# Substitutions in a minibinder against yeast YCR090C

The target is YCR090C, a UPF0587 family protein from Saccharomyces cerevisiae.

Target sequence: MPLFLVLKATLSENVTKVSIENTNESRAEFAFDLQCTSCRELHDSKVIINTFEEYAMPASKGTASFLMKCKFCSKELSVNLCAFEDEYLTDQSDDKWAKIKDVRKKHGLSKVKEDSFIPLSLDCRGCELIKFYPDTITFEVSLSSGKVMSCQLEDNEWYDYDDNLGEEVTMTDFSSSIIKGK

The binder has 70 residues and meets the target with two helices.

Starting binder: GEAEEKWRRVQQYIQRVVDRQLGDYAAEFRQLIANGEATRENVAALQARVEAFLETMRQMAARKRARVFQ

Computed backbone of the complex, before any changes:
Amino acid sequence: MPLFLVLKATLSENVTKVSIENTNESRAEFAFDLQCTSCRELHDSKVIINTFEEYAMPASKGTASFLMKCKFCSKELSVNLCAFEDEYLTDQSDDKWAKIKDVRKKHGLSKVKEDSFIPLSLDCRGCELIKFYPDTITFEVSLSSGKVMSCQLEDNEWYDYDDNLGEEVTMTDFSSSIIKGK
Amino acid sequence: GEAEEKWRRVQQYIQRVVDRQLGDYAAEFRQLIANGEATRENVAALQARVEAFLETMRQMAARKRARVFQ
């Protein structure tokens, strides 16, 4: 069953889109709490996973973004992260929304509202990802002035100033969830 | 308590934004001088932008404080 990371935030009106800085040269490191599904023990530290590293799986031909053995029951655990949506769009009239809605429908994600962004699909084997921590992520915030700013959240908030607009710029009330799709 | 600690972190955050932006204004002023462009009009325009920025930050800080102590 594929899972999906869903992000939501309140953006100031001068923000036109948000993306995650995630290239081979500047990799996004996604932080999660991980729980073994066999013994139900929560891993005692955050796991850090990117979409570029691949590790050979011991008993199969495939690769995983993250591998470990459970410290309590020794079961093999794996996670695969794949990029899903590229941009968090604030303009609902944007032509890209039709394609986004079609893709969401194909993956059982029609319930996700237009105020949300789905950057990742997640394939977890032997474990669950319980909670996402955005602190390691650099967001790229595009403004109506044409300026692009780098954003790192503190306490689910970010604020700055665009001197070209003479306005504050904000991302607030950040939240995330991990939901099932198909 | 928790509200005062959160407010302290918000103040530190706002201070970092203010320090960076004021630094940018200072660099712009030095550039005006270096280029021979520090006219009354250019300096007044820069001053107006600095004043607008500081007022915006003051208003944002007040809103954040009110939210923290609600």

The site spans target strands and loops, where Y159 and Y161 lie among the acidic E154, D155, E157, D160, D163, E167, E168 and D173. Residues numbered above 150 are the target's, and those up to 70 are the binder's.

All structures and binding effects described here are computed predictions, with no laboratory measurement behind them. Each step alters the parent, meaning the best design so far, and is judged against it.

## Step 1: R16N

On helix 1, R16 forms a salt bridge with target E154. What happens with a shorter, neutral asparagine?

Result: Computed binding goes down, and the parent stays. N16 makes no lasting target contact, so the missing charge pair is a likely cause. The R67 bridge to D173 also disappears.

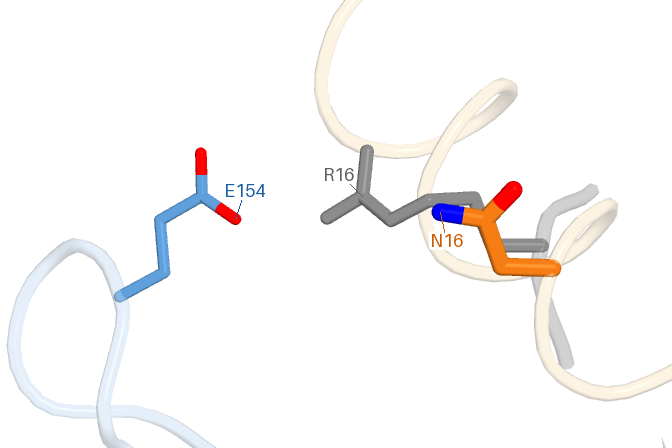
R16N near target E154, with the old side chain gray, the new one orange and target residues blue. Dashes in these pictures mark polar contacts in a single prediction; a bond that most other predictions lack is treated as absent in the text.

## Step 2: Y13R, F53H, K64A

Y13 on helix 1 rests against E154, W158 and Y159, while on helix 2, F53 touches Y161 and K64 touches Y159. How does replacing all three play out?

Result: The set is predicted to be very harmful and is dropped. R13 pairs with E154 and D155, H53 hydrogen-bonds to Y161 and D163, and A64 still touches Y159. The new polar contacts apparently fail to offset other changes, but no single substitution can be blamed.

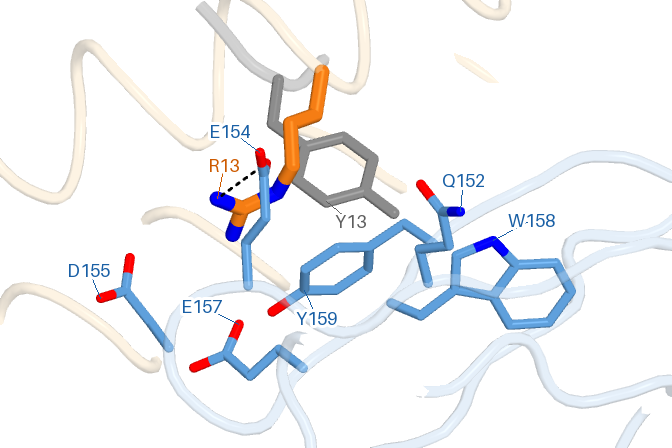
Y13R among target E154, D155, W158 and Y159.

## Step 3: R49H, A52W, M57I

Along helix 2, R49 pairs with D163, A52 grazes Y161 and M57 lies against it. What do histidine, tryptophan and isoleucine do here?

Result: Computed binding goes down sharply, leaving the parent in place. The binder cannot be positioned reliably, so lost charge at 49 and crowding at 52 are only guesses.

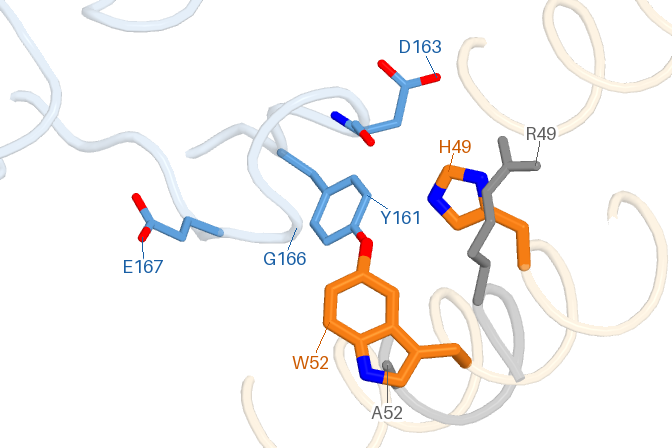
R49H and A52W near target Y161, D163, G166 and E167.

## Step 4: I14M, R49Y, R63Y

I14 on helix 1 has no stable target contact, whereas R49 and R63 on helix 2 pair with D163 and E168. What follows from a methionine and two tyrosines?

Result: This variant is set aside, as computed binding falls steeply and its placement is uncertain. Removing two positive charges opposite an acidic surface is a plausible cause.

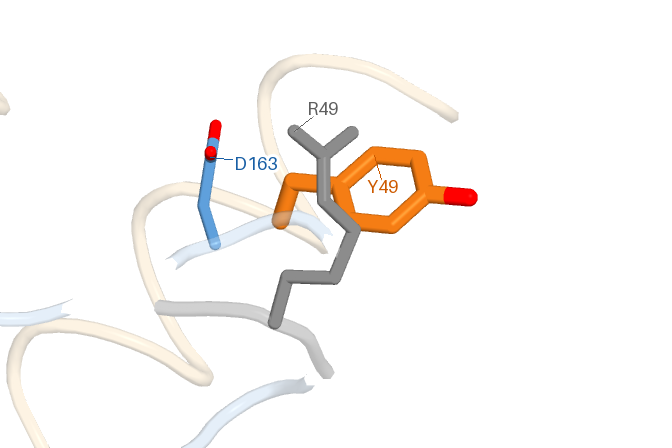
R49Y beside target D163.

## Step 5: R9K, V17Y, R20H

On helix 1, R9 pairs with D155, V17 brushes Y159 and D160, and R20 pairs with D160. How do lysine, tyrosine and histidine compare?

Result: Together they are predicted to be very harmful, and none is kept. No dependable complex emerges, so contacts cannot explain the loss.

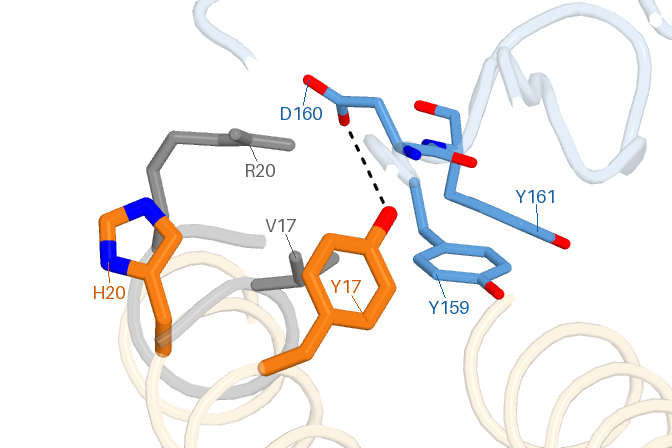
V17Y and R20H near target Y159, D160 and Y161.

## Step 6: V17K, F53Y, T56R

V17 only just reaches Y159 and D160, while F53 and its helix 2 neighbour T56 lean on Y161. What comes of adding two positive charges and a hydroxyl?

Result: Computed binding drops heavily, and the parent remains. The binding arrangement is unresolved, but extra positive charge alone seems insufficient, even on this acidic target.

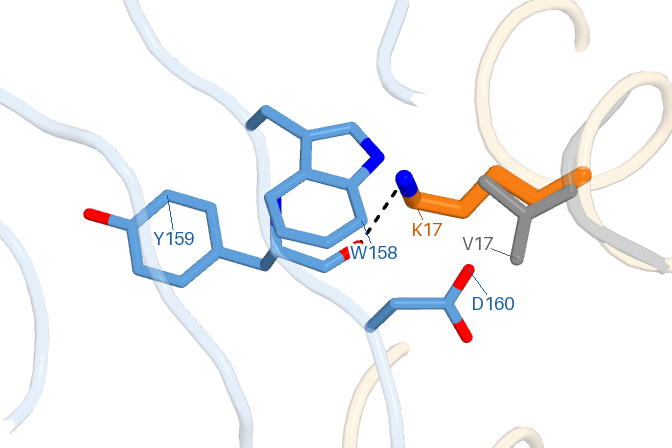
V17K near target W158, Y159 and D160, with the parent overlaid on the new pose.

## Step 7: R20K, M60L, R67K

R20 pairs with D160. Late in helix 2, M60 contacts Y159 and E168, and R67 pairs with D173. What do three conservative substitutions do?

Result: They are predicted to be helpful, and this variant becomes the parent. L60 and K67 preserve the old contacts, while K20 lets go of D160. Elsewhere, K6 pairs with E157 and V17 settles onto Y159 and D160, so the shared gain may reflect a closer fit of helix 1.

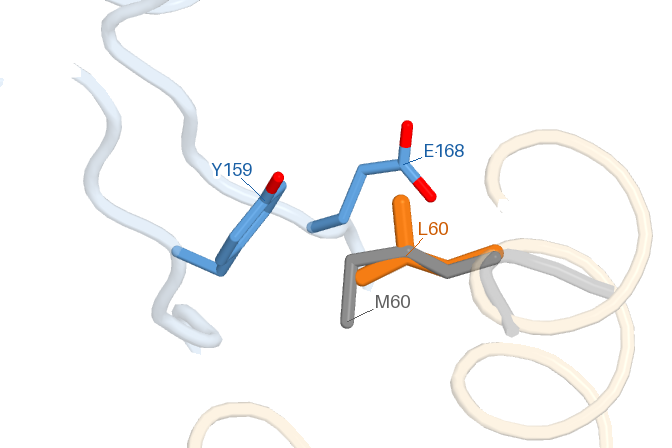
M60L beside target Y159 and E168.

## Step 8: K6Y, T56N, K64E

K6 and K64 both pair with E157, K64 also touches Y159, and T56 contacts Y161 and E168. What if all three change?

Result: Computed binding goes far down, so the parent stands. Y6 hydrogen-bonds to E157, N56 to the G166 backbone and E64 to Y159. However, both salt bridges are gone and E64 sits near the like-charged E157, which probably outweighs those bonds.

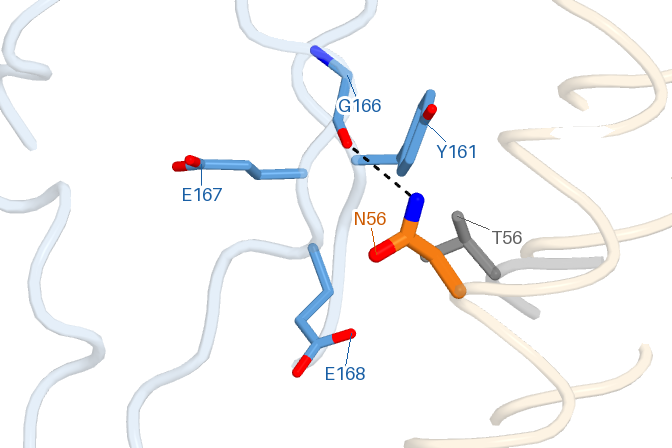
T56N among target Y161, G166, E167 and E168.

## Step 9: T56W

T56 lies against Y161 and E168. How does a much larger tryptophan fare?

Result: T56W is predicted to be harmful and is not kept. W56 spreads across Y159, D160, Y161 and E168, but Y13 and V17 lose Y159, and K6 loses E157. The bulky ring may gain its contacts at the expense of helix 1.

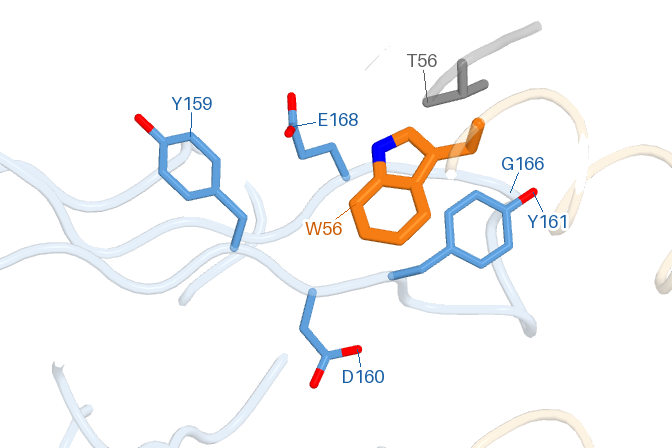
T56W with target Y159, D160, Y161 and E168.

## Step 10: K67Y

K67, near the binder's end, forms a salt bridge with D173. What is the effect of a neutral aromatic ring there?

Result: There is a large fall in computed binding, and lysine stays. Y67 finds no stable partner, which suggests that the charge pair, available to either arginine or lysine, matters.

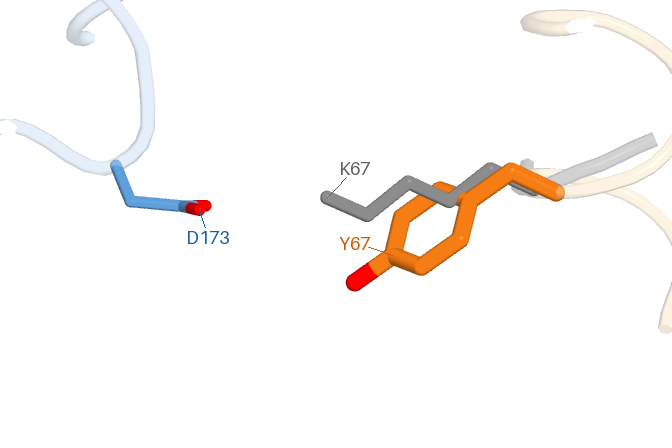
K67Y near target D173.

## Step 11: L60A

L60 sits against Y159 and E168. What happens when it is trimmed to a methyl group?

Result: Computed binding goes up slightly, and A60 joins the parent. It hardly reaches E168, which now forms a salt bridge with K64. That pair may compensate for the lost packing.

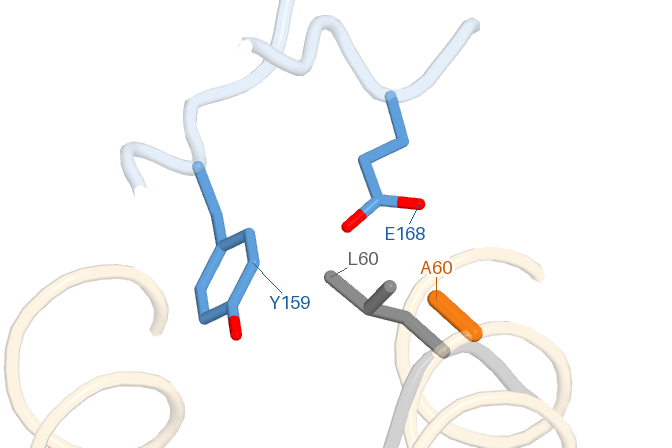
L60A beside target Y159 and E168.

## Step 12: Q21A

Q21 on helix 1 rests on Y161. How does alanine do at this position?

Result: Q21A is predicted to be very harmful and is discarded. With no trustworthy placement, the reason is an inference: position 21 probably needs enough length to reach Y161.

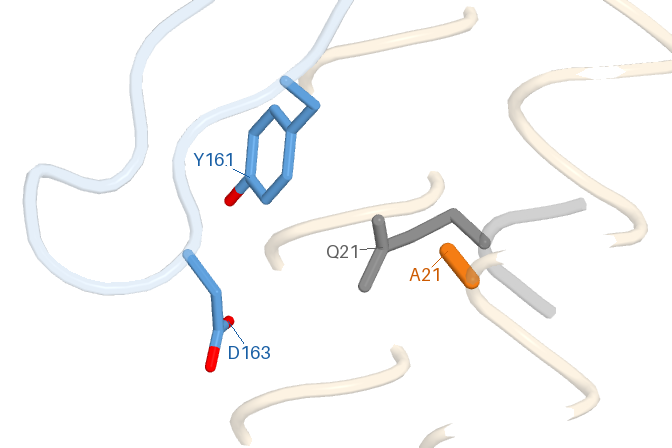
Q21A near target Y161 and D163.

## Step 13: K20R, T56V, K64V

K20 skims D160, T56 touches Y161, and K64 lies on Y159 while pairing with E168. What do an arginine and two valines bring?

Result: Computed binding goes down, and the parent is unchanged. R20 pairs with D160, and V56 contacts Y161, E167 and E168. V64 keeps Y159 but cannot pair with E168, possibly the main cost.

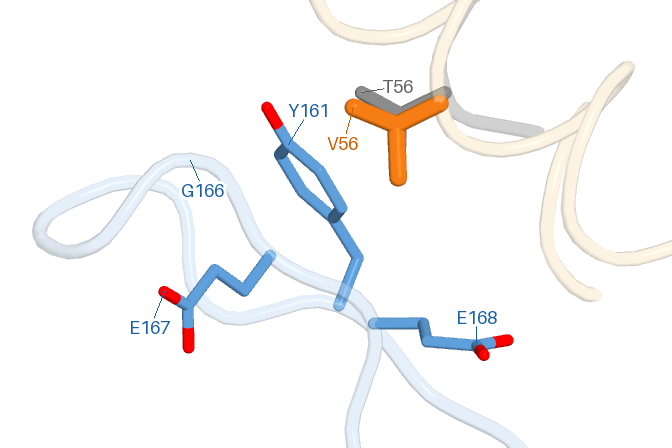
T56V among target Y161, G166, E167 and E168.

## Step 14: K64L

K64 offers its carbon chain to Y159 and its charge to E168. How does a purely hydrophobic leucine compare?

Result: This substitution is predicted to be very harmful, so K64 remains. L64 still touches Y159, which points to the lost charge as the likely cause.

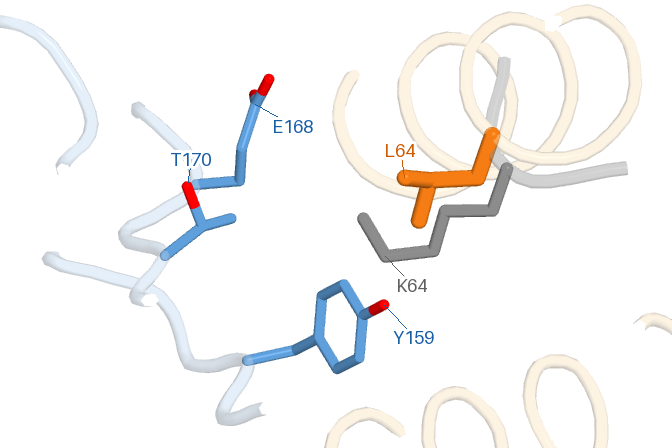
K64L with target Y159, E168 and T170.

## Step 15: Q21M, A52R, T56V

Q21 and T56 press on Y161, and A52 lies at its fringe. What happens with two more hydrophobic side chains and an arginine?

Result: Computed binding goes up, and all three are carried forward. M21 and V56 contact Y161, V56 also reaches E167, and R52 hydrogen-bonds to the G166 backbone. Nonpolar cover for the ring and a hold on the backbone may both contribute, though their shares cannot be separated.

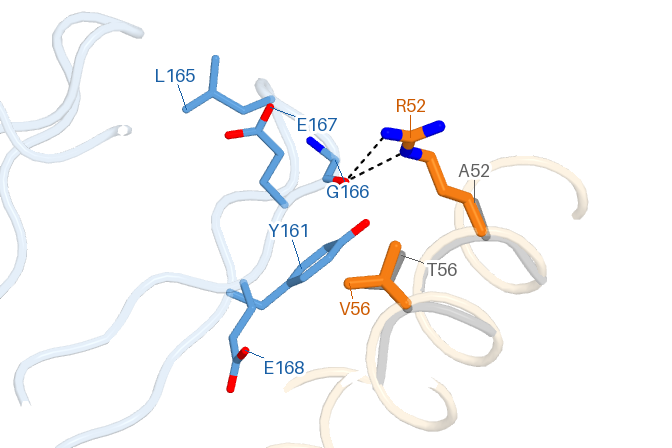
T56V and A52R near target Y161, G166 and E167.

## Step 16: R9H

R9 forms a salt bridge with D155. What does a shorter, mostly uncharged histidine change?

Result: R9H is predicted to be harmless but brings no clear gain, so the parent keeps R9. H9 leans on E154, while K6 takes over the pairing with D155, perhaps cushioning the loss.

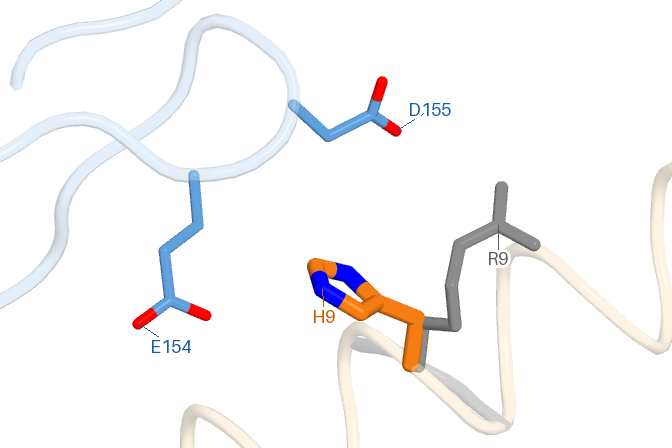
R9H beside target E154 and D155.

## Step 17: Y13M

Y13 contacts E154, W158 and Y159, and hydrogen-bonds to the Y159 backbone. How does a flexible methionine fare in its place?

Result: Y13M is predicted to be helpful and enters the parent. M13 touches E154, E157 and Y159, while I14 now reaches Y159 and M21 reaches D163. The slimmer side chain may let helix 1 fit better, outweighing the lost hydrogen bond.

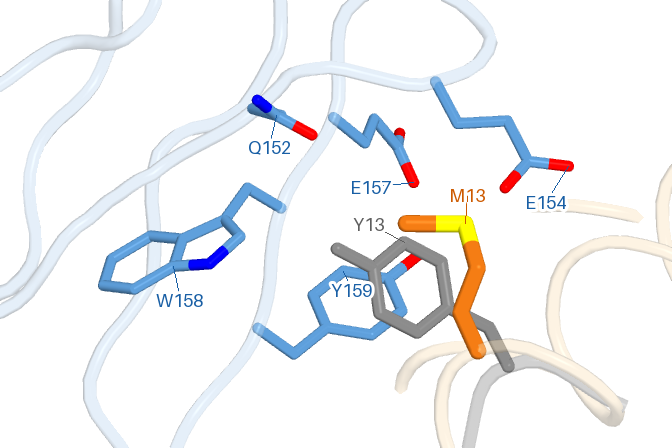
Y13M among target E154, E157, W158 and Y159.

## Step 18: R49Y, F53I, R63H

R49 and R63 pair with D163 and E168, and F53 lies against Y161. What do tyrosine, isoleucine and histidine make of these positions?

Result: Computed binding plunges, and the parent holds. The complex is too uncertain for its contacts to be read, though losing two salt bridges and an aromatic partner for Y161 could explain the drop.

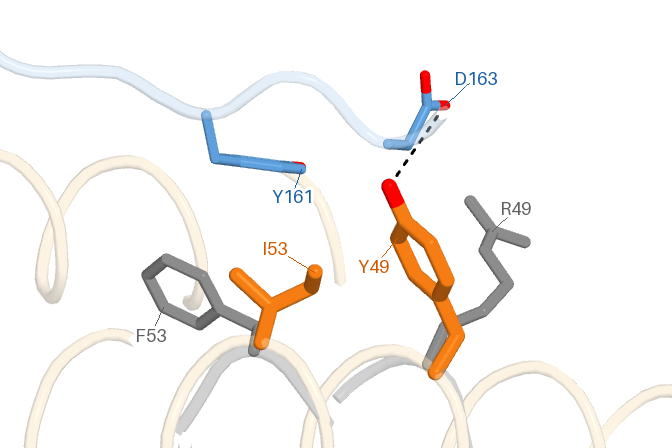
R49Y and F53I near target Y161 and D163, with the parent overlaid on the new pose.

## Step 19: M13R, I14L, A60L

M13 contacts E154, E157 and Y159, I14 touches Y159, and A60 grazes E168. What follows from an arginine and two leucines?

Result: Computed binding is about level, and the parent is retained. R13 adds salt bridges to D155 and E157, L14 keeps Y159, and L60 touches Y159 and E168. Meanwhile, V10 and V17 lose Y159, so gains and losses may cancel.

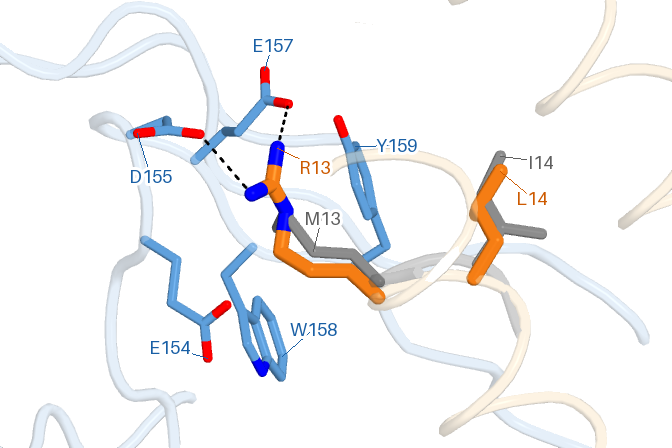
M13R and I14L near target E154, D155, E157 and Y159.

## The final design

The best design comes from step 17 and is predicted to bind far better than the start, with a confidently modelled interface. It carries Y13M, R20K, Q21M, A52R, T56V, M60A and R67K.

Final binder: GEAEEKWRRVQQMIQRVVDKMLGDYAAEFRQLIANGEATRENVAALQARVERFLEVMRQAAARKRAKVFQ

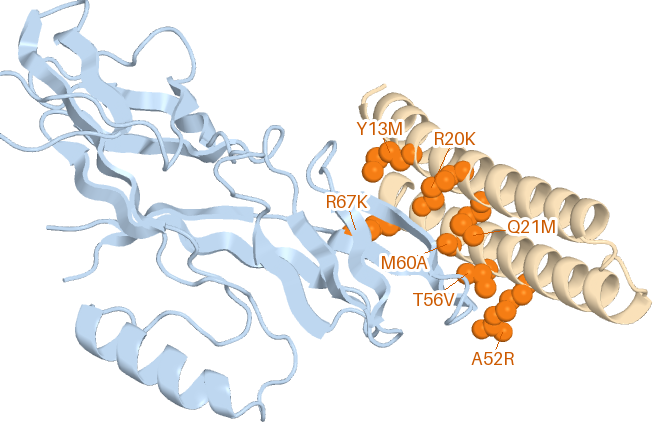
The final complex, with the target pale blue, the binder pale orange and side chains that differ from the start as orange spheres.

## What this target wants

The predictions favor hydrophobic cover for the target's two tyrosines: binder V10, M13, I14 and V17 on Y159, and M21, F53 and V56 on Y161. Methionine is preferred to tyrosine at 13, position 21 appears to need a long side chain, and alanine suffices at 60.

Around this core, they favor positive residues facing the target's acids. Single substitutions give the clearest support to R16 with E154, K64 with E168 and K67 with D173. The roles of R49 with D163, R63 with E168 and R52 with the G166 backbone rest on grouped substitutions, while the charge at 9 seems replaceable.

The predictions argue against neutralizing 16, 64 or 67, placing an acid near target E157, shrinking 21 to alanine or putting tryptophan at 56. Extra contacts at one position do not ensure better computed binding, so judge each substitution by its effect on both helices.